Designing a nanobody against a DUF1484 family protein

The target, a DUF1484 family protein from Pseudomonadaceae: MNRSIRNLRKTLDAVAANNEAAAVDVMRAIDQLGDELLCQRLLGIVHRLNQDASDLRQARDDVSVVLIKLA

The starting nanobody, numbered sequentially along the chain: QVQLVESGGGLVQPGGSLRLSCAASGFTFSNGGAGWFRQDPGKEREFVAALDWNDGSTAYADSVKGRFTISRDNAKNTLYLQMNNPKPEDTAVYYCARIPSLPSARRINLVAYWGQGTQVTVSS

In silico complex, binder last:
Amino acid sequence: MNRSIRNLRKTLDAVAANNEAAAVDVMRAIDQLGDELLCQRLLGIVHRLNQDASDLRQARDDVSVVLIKLA
Amino acid sequence: QVQLVESGGGLVQPGGSLRLSCAASGFTFSNGGAGWFRQDPGKEREFVAALDWNDGSTAYADSVKGRFTISRDNAKNTLYLQMNNPKPEDTAVYYCARIPSLPSARRINLVAYWGQGTQVTVSS
């Protein structure tokens, strides 16, 4: 595997993990709030952060497939 | 894809046992809480049990204390519900849930993710 591709995949993994960790931190903050409307907005952010992490991991996997086909 | 998938439901006799599993994909059960709820058709979901993933503390509905045990396997990213001595009133669809904390049972609208559910039927 090309070194540049290996580095790209590692970056996608790291950003995905960072998004997942941020989602957990937002969930902990939600637990401390009493404002239901604000809590629901923050849950939307949790969902987006987790979805973005999932999408980043899919992109990581797709990069490997594209390179196989172009080679 | 971010999802929770329950398994292990089915028919069980009173006095028997059944173990439910909930595997997470697309995220890791690190920090925060997770739990089990149950629902009869046409009724609201009710809290069964919850676990704080950080310190392992647990909470149970009074109706299941001493009979059901919630646990986890960090390596498998999986939550469990051991149902011992089930009764006919335990018959329901059981849902796995990702929650901010153990008290979230009172704030069901704060559940972050629900599973699809697994049917448990306790014969009478």

All structures and effects on binding here are computed rather than measured.

Problem: Following N31G+S104R+L110N, how does the binder compare with the starting design?

Solution: It is predicted to bind worse, and the start remains the current lead. Originally, the binder's Asn31 in CDR1 rests against target Val24. In CDR3, Ser104 grazes target Asp31 and Leu110 packs against target Ile30 and Cys39. The mutant has no reliable pose. Putting polar asparagine on a hydrophobic patch may be costly, but the three effects cannot be separated.

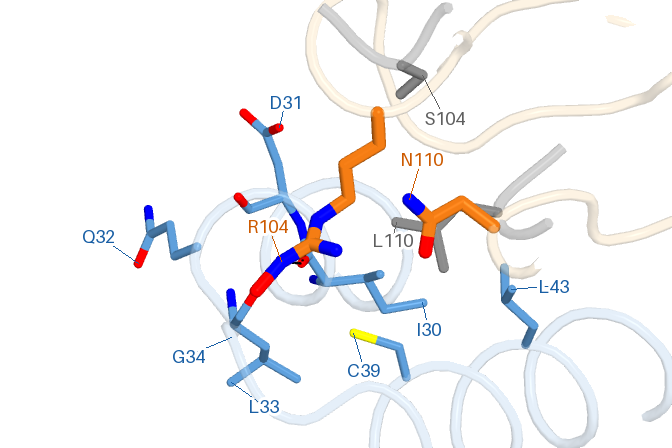
S104R+L110N near target Ile30, Asp31 and Cys39, with old side chains gray, new ones orange and target residues blue. In every panel, a dashed line is a polar contact in that particular model; only those that persist from model to model count as bonds in the text.

Problem: Evaluate the effect of P100A on affinity for the target.

Solution: Predicted affinity increases, and this mutant becomes the current lead. Pro100 in CDR3 lies against target Met27; alanine keeps that contact and also reaches target Arg28. The binder's Thr28 adds a hydrogen bond to target Glu20. Removing the rigid proline ring may let the loop settle more closely against the helix.

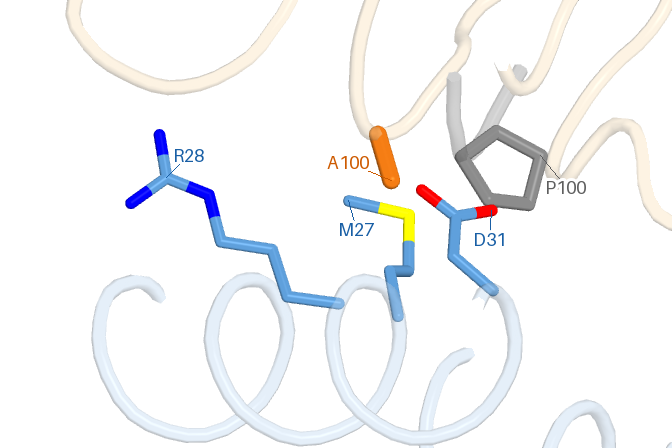
P100A with target Met27, Arg28 and Asp31.

Problem: Does S101G confer improved recognition of the target?

Solution: No, predicted recognition is about the same, so the current lead stays. Ser101 in CDR3 hydrogen-bonds to target Asp31, whereas glycine makes no lasting contact. That bond apparently contributes little here, perhaps because water can replace it.

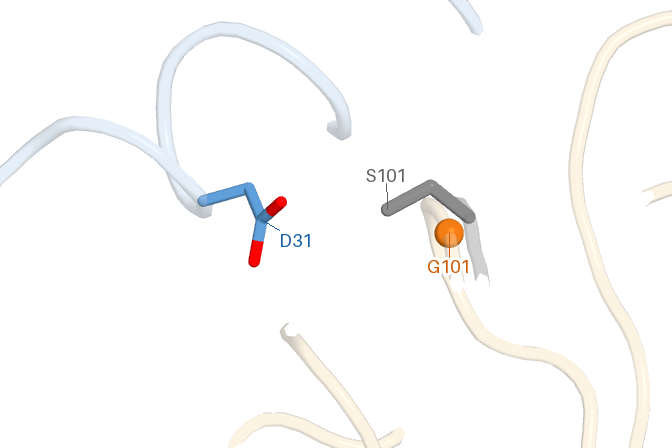
S101G with target Asp31.

Problem: Is L102P+P103R worth making?

Solution: Probably, yes. A gain in binding is predicted, and both mutations join the current lead. Neither CDR3 position holds a steady contact beforehand. Pro102 still has none, but Arg103 packs against target Asp31, as Ala100 now does. The binder's Asp52 also forms a salt bridge with target Arg28. Arginine plausibly suits the acidic neighbor, though moving the proline may help by reshaping the loop.

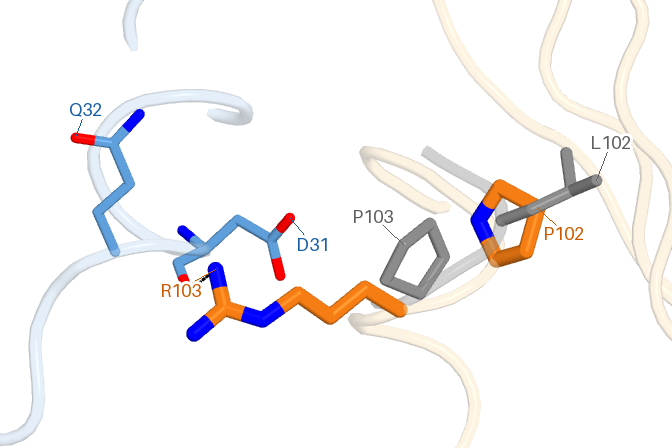
L102P+P103R with target Asp31 and Gln32.

Problem: Is I99H+A112V good or bad news for binding?

Solution: It is bad news: predicted binding is far worse, and the current lead is kept. In the lead's CDR3, Ile99 only brushes target Met27, and the backbone of Ala112 hydrogen-bonds to target His47. The mutant cannot be placed with confidence, and these contacts do not explain why.

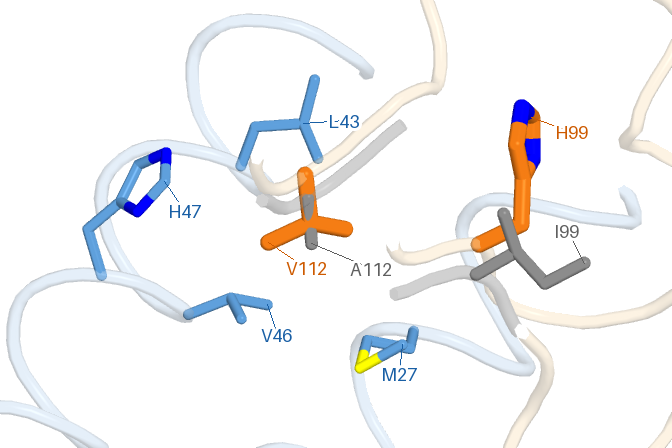
I99H+A112V with target Met27, Leu43, Val46 and His47.

Problem: Following A100D+R103L, how does the binder compare with the current lead?

Solution: It is predicted to bind far worse and is dropped. The lead's Ala100 sits against target Met27 and Asp31, with Arg103 also on Asp31. No dependable pose emerges for the mutant. Adding a negative charge and removing a positive one beside the target's aspartate is a likely cause, although neither mutation is tested alone.

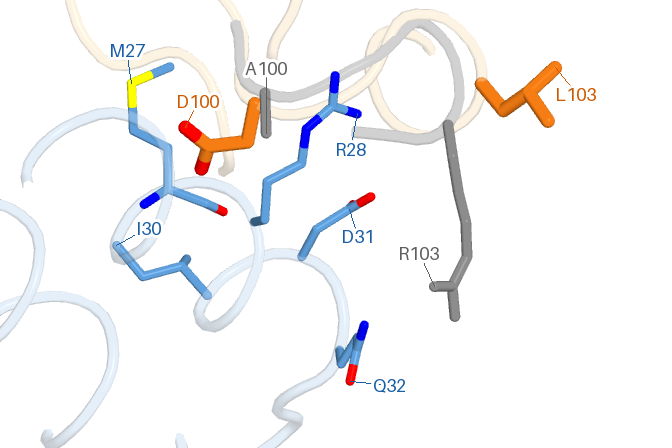
A100D+R103L overlaid on the earlier pose, with target Met27, Ile30 and Asp31.

Problem: Evaluate the effect of N31G+S101G+A112V on affinity.

Solution: Predicted affinity increases, and all three enter the current lead. The binder's Gly31 keeps only a light touch on target Val24. Gly101 bonds to target Asp31 through its backbone, replacing the serine's bond. Val112 trades a backbone bond to target His47 for packing on target Leu43, a natural partner for a branched hydrophobic side chain.

Elsewhere, Ala100 reaches target Ile30, the Arg103 backbone bonds to target Asp31, and Leu110 meets target Gln40. The binder gives up Val2's packing on target Asn50, Thr28's backbone bond to target Glu20 and Asp52's salt bridge. A closer CDR3 fit seems to outweigh these losses. Each mutation has appeared earlier without benefit, so context evidently matters.

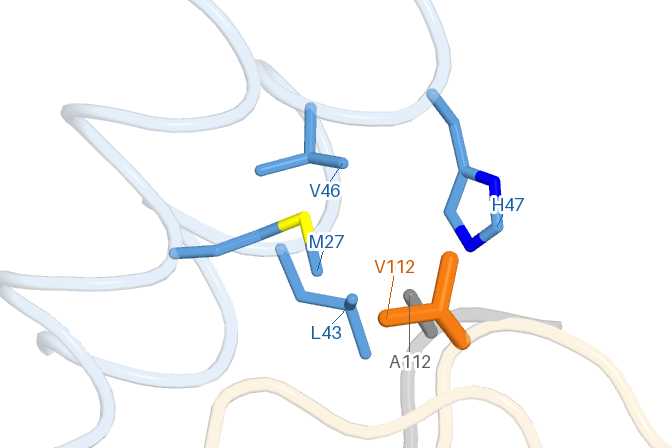
A112V with target Met27, Leu43, Val46 and His47.

Problem: Does G31L+N109D confer improved recognition of the target?

Solution: No, predicted recognition worsens greatly, and the current lead stands. The binder's Leu31 packs on target Val24 more fully than glycine does. In CDR3, Asn109 hydrogen-bonds to target Glu36; aspartate instead brings a like charge close to it, while keeping the backbone bond to target Gln40 and adding another. Val112 shifts from target Leu43 to Met27, and Arg107 loses its bond to the target's Leu33 backbone. Repulsion may contribute, but so may the bulkier CDR1 residue.

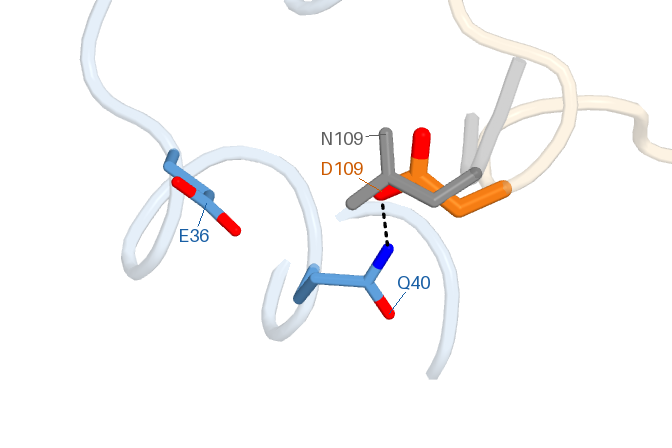
N109D with target Glu36 and Gln40.

Problem: Is I99H+S104T worth making?

Solution: Probably, yes. Binding is predicted to improve, and this mutant becomes the current lead. His99, like isoleucine, just grazes target Met27. Thr104 keeps both of serine's hydrogen bonds to target Asp31 and adds packing, plausibly through its extra methyl group. Arg107 moves its bond from the backbone of target Leu33 to that of Gly34. Val112 gains a backbone bond to target His47, while Leu110 leaves target Gln40.

Credit cannot be divided between the two mutations. His99 and Val112, unfavorable together earlier, now coexist in a loop that differs at positions 101 and 104.

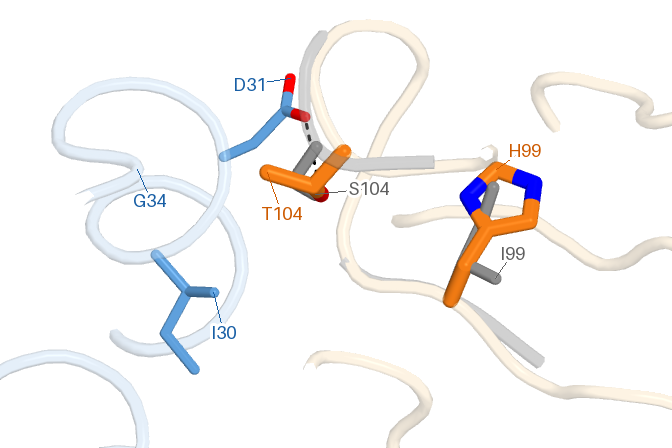
I99H+S104T with target Ile30, Asp31 and Gly34.

Problem: Is P102H+R103N+V111M good or bad news for binding?

Solution: It is bad news, with a large predicted loss, so the current lead stays. These CDR3 mutations remove the light contacts of Pro102 with target Asp31 and of Val111 with target Leu43. Asn103 only skims Asp31, where arginine both packs and makes a backbone bond. The pose shifts, Thr104 loses packing and a hydrogen bond at Asp31, and Arg107 releases target Gly34. The loop's hold on this end of the helix seems to loosen as a whole.

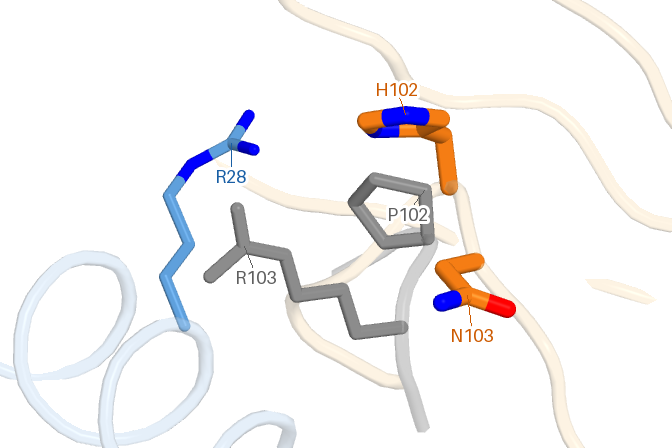
P102H+R103N with target Arg28, the old binder overlaid on the new pose.

Problem: Following P102D+Y113L, how does the binder compare with the current lead?

Solution: It is expected to bind far worse and is set aside. The lead's Pro102 lightly touches target Asp31, while Tyr113, at the end of CDR3, packs on target His47 and hydrogen-bonds to target Asn50. The mutant's placement is uncertain. Leucine lacks tyrosine's ring and hydroxyl, and Asp102 could repel target Asp31; either might account for the loss.

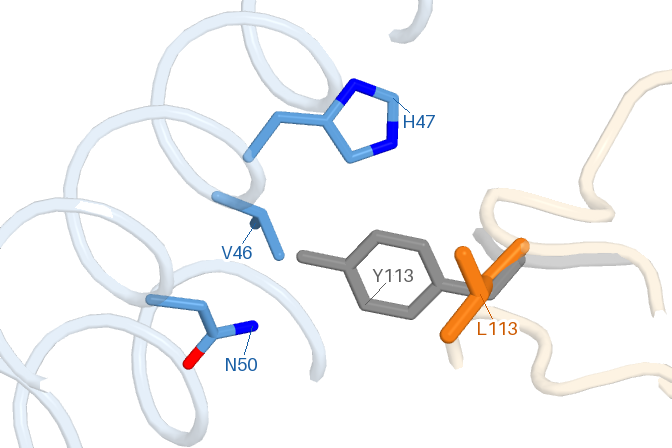
Y113L overlaid on the earlier pose, with target Val46, His47 and Asn50.

Problem: Evaluate the effect of R98S+P102N on affinity.

Solution: Predicted affinity decreases sharply, leaving the current lead in place. Arg98, at the base of CDR3, packs on target Met27, and Pro102 brushes target Asp31. The mutant yields no trustworthy pose. Serine is probably too short to replace arginine's packing, and losing proline may relax a useful loop shape.

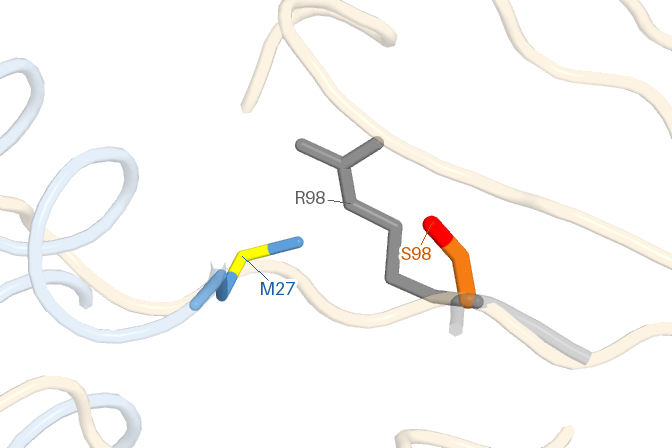
R98S overlaid on the earlier pose, with target Met27.

Problem: Does R107G confer improved recognition of the target?

Solution: No, predicted recognition is far worse, and the current lead keeps its arginine. Arg107 in CDR3 hydrogen-bonds to the backbone of target Gly34. Glycine makes no stable contact, and the binder adopts a different pose. As the only mutation, it isolates an important position: the long side chain probably anchors CDR3 to the target's loop, though glycine's flexibility may also hurt.

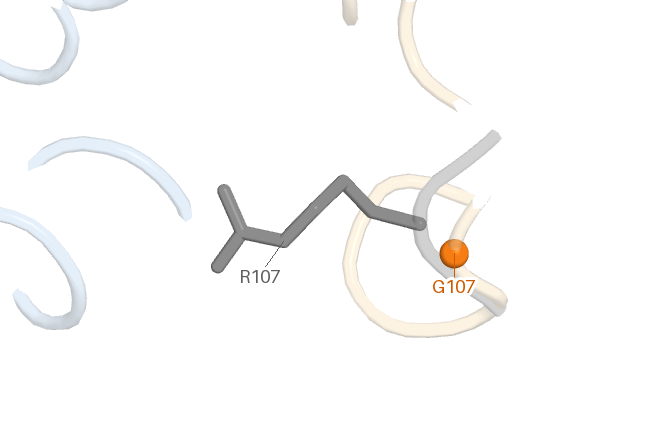
R107G, with the old binder overlaid on the new pose and no target residue near enough to draw.

Problem: Is G26Q+H99Y+N109E worth making?

Solution: Not for binding; little change is expected, and the current lead stays. In CDR1, Gly26 grazes target Glu20, whereas glutamine hydrogen-bonds to target Ser54. The binder's Val2 gains packing on target Gln51, and Tyr99 touches target Met27 as lightly as histidine does. Glu109 keeps asparagine's packing on target Glu36 and backbone bond to target Gln40, but replaces the hydrogen bond to Glu36 with a nearby like charge. Gains and losses may cancel, so an acid at 109 is not always ruinous.

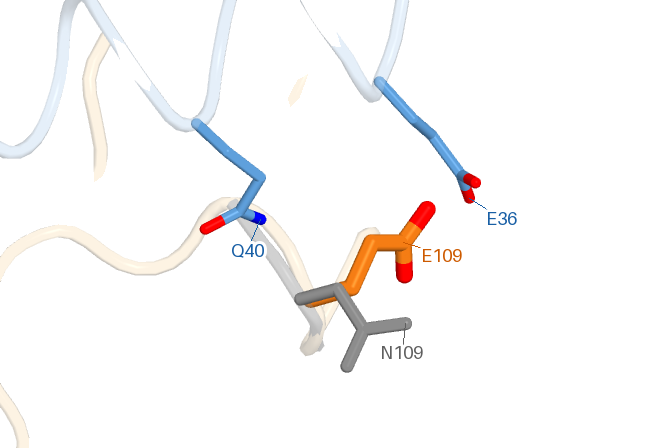
N109E with target Glu36 and Gln40.

Problem: Is G101S+T104S good or bad news for binding?

Solution: It is bad news: predicted binding falls steeply, and the current lead is retained. Ser101 bonds to and packs on target Asp31, which glycine only grazes, and Pro102 gains packing there. However, Ser104 loses threonine's two bonds and its packing, Ala100 leaves Asp31, and Arg107 leaves target Gly34. Since Ser104 can bond to Asp31 when position 101 is glycine, Ser101 may be competing for the same partner.

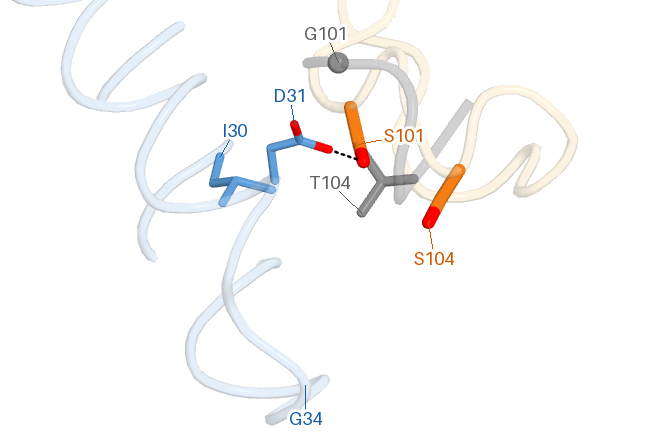
G101S+T104S with target Ile30, Asp31 and Gly34.

Problem: Following D55G+G101S+V112A, how does the binder compare with the current lead?

Solution: It is predicted to bind far worse and is not kept. Position 55 in CDR2 has no steady contact either way, and Ser101, like glycine, only brushes target Asp31. Ala112 retains the backbone bond to target His47 but loses valine's packing on target Met27 and Leu43. Ala100 loses target Met27, Ile30 and Asp31. New contacts from His99 to target Met27 and from the Gln1 backbone to target Ser54 apparently cannot offset the lost packing.

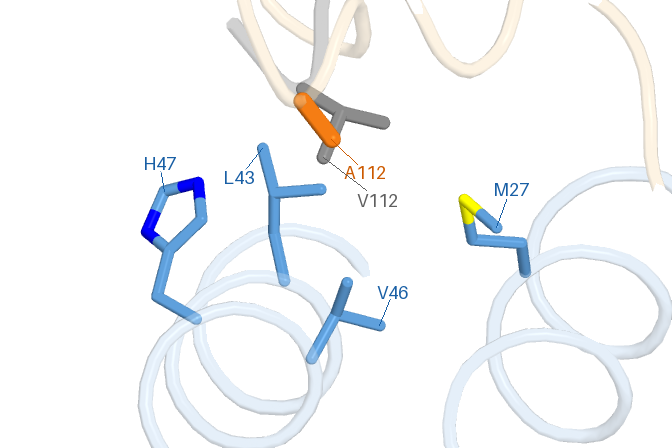
V112A with target Met27, Leu43, Val46 and His47.

The best design overall carries N31G+I99H+P100A+S101G+L102P+P103R+S104T+A112V. It is predicted to bind far better than the start, with a confidently modelled interface.

Its sequence: QVQLVESGGGLVQPGGSLRLSCAASGFTFSGGGAGWFRQDPGKEREFVAALDWNDGSTAYADSVKGRFTISRDNAKNTLYLQMNNPKPEDTAVYYCARHAGPRTARRINLVVYWGQGTQVTVSS

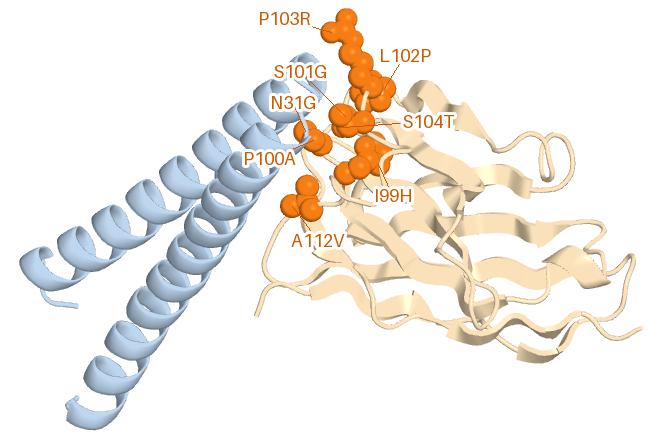
The final complex, with the target pale blue, the binder pale orange and side chains that differ from the start as orange spheres.

The predictions favor an interface carried by CDR3. The target's hydrophobic Met27, Ile30 and Leu43 are covered by a small alanine at binder position 100, valine at 112 and the long side chain of Arg98. Target Asp31 suits arginine at 103 and threonine at 104, in a loop with Gly101 and Pro102. Binder Arg107 reaches the target's Gly34 backbone, neutral Asn109 bonds to target Glu36 and Gln40, Leu110 packs on Glu36, and aromatic Tyr113 meets target His47 and Asn50. Only Ala100 and Arg107 are supported by single mutations that change the outcome; the rest are inferred from combinations.

The predictions disfavor removing Arg107 and, less certainly, placing acids near target Asp31, replacing Pro102, or shortening the side chains at binder positions 98, 103, 112 and 113. Acids at 109 bring no net gain in either combination tried. Because the same mutation can fare differently as its neighbors change, the loop is best judged as a whole.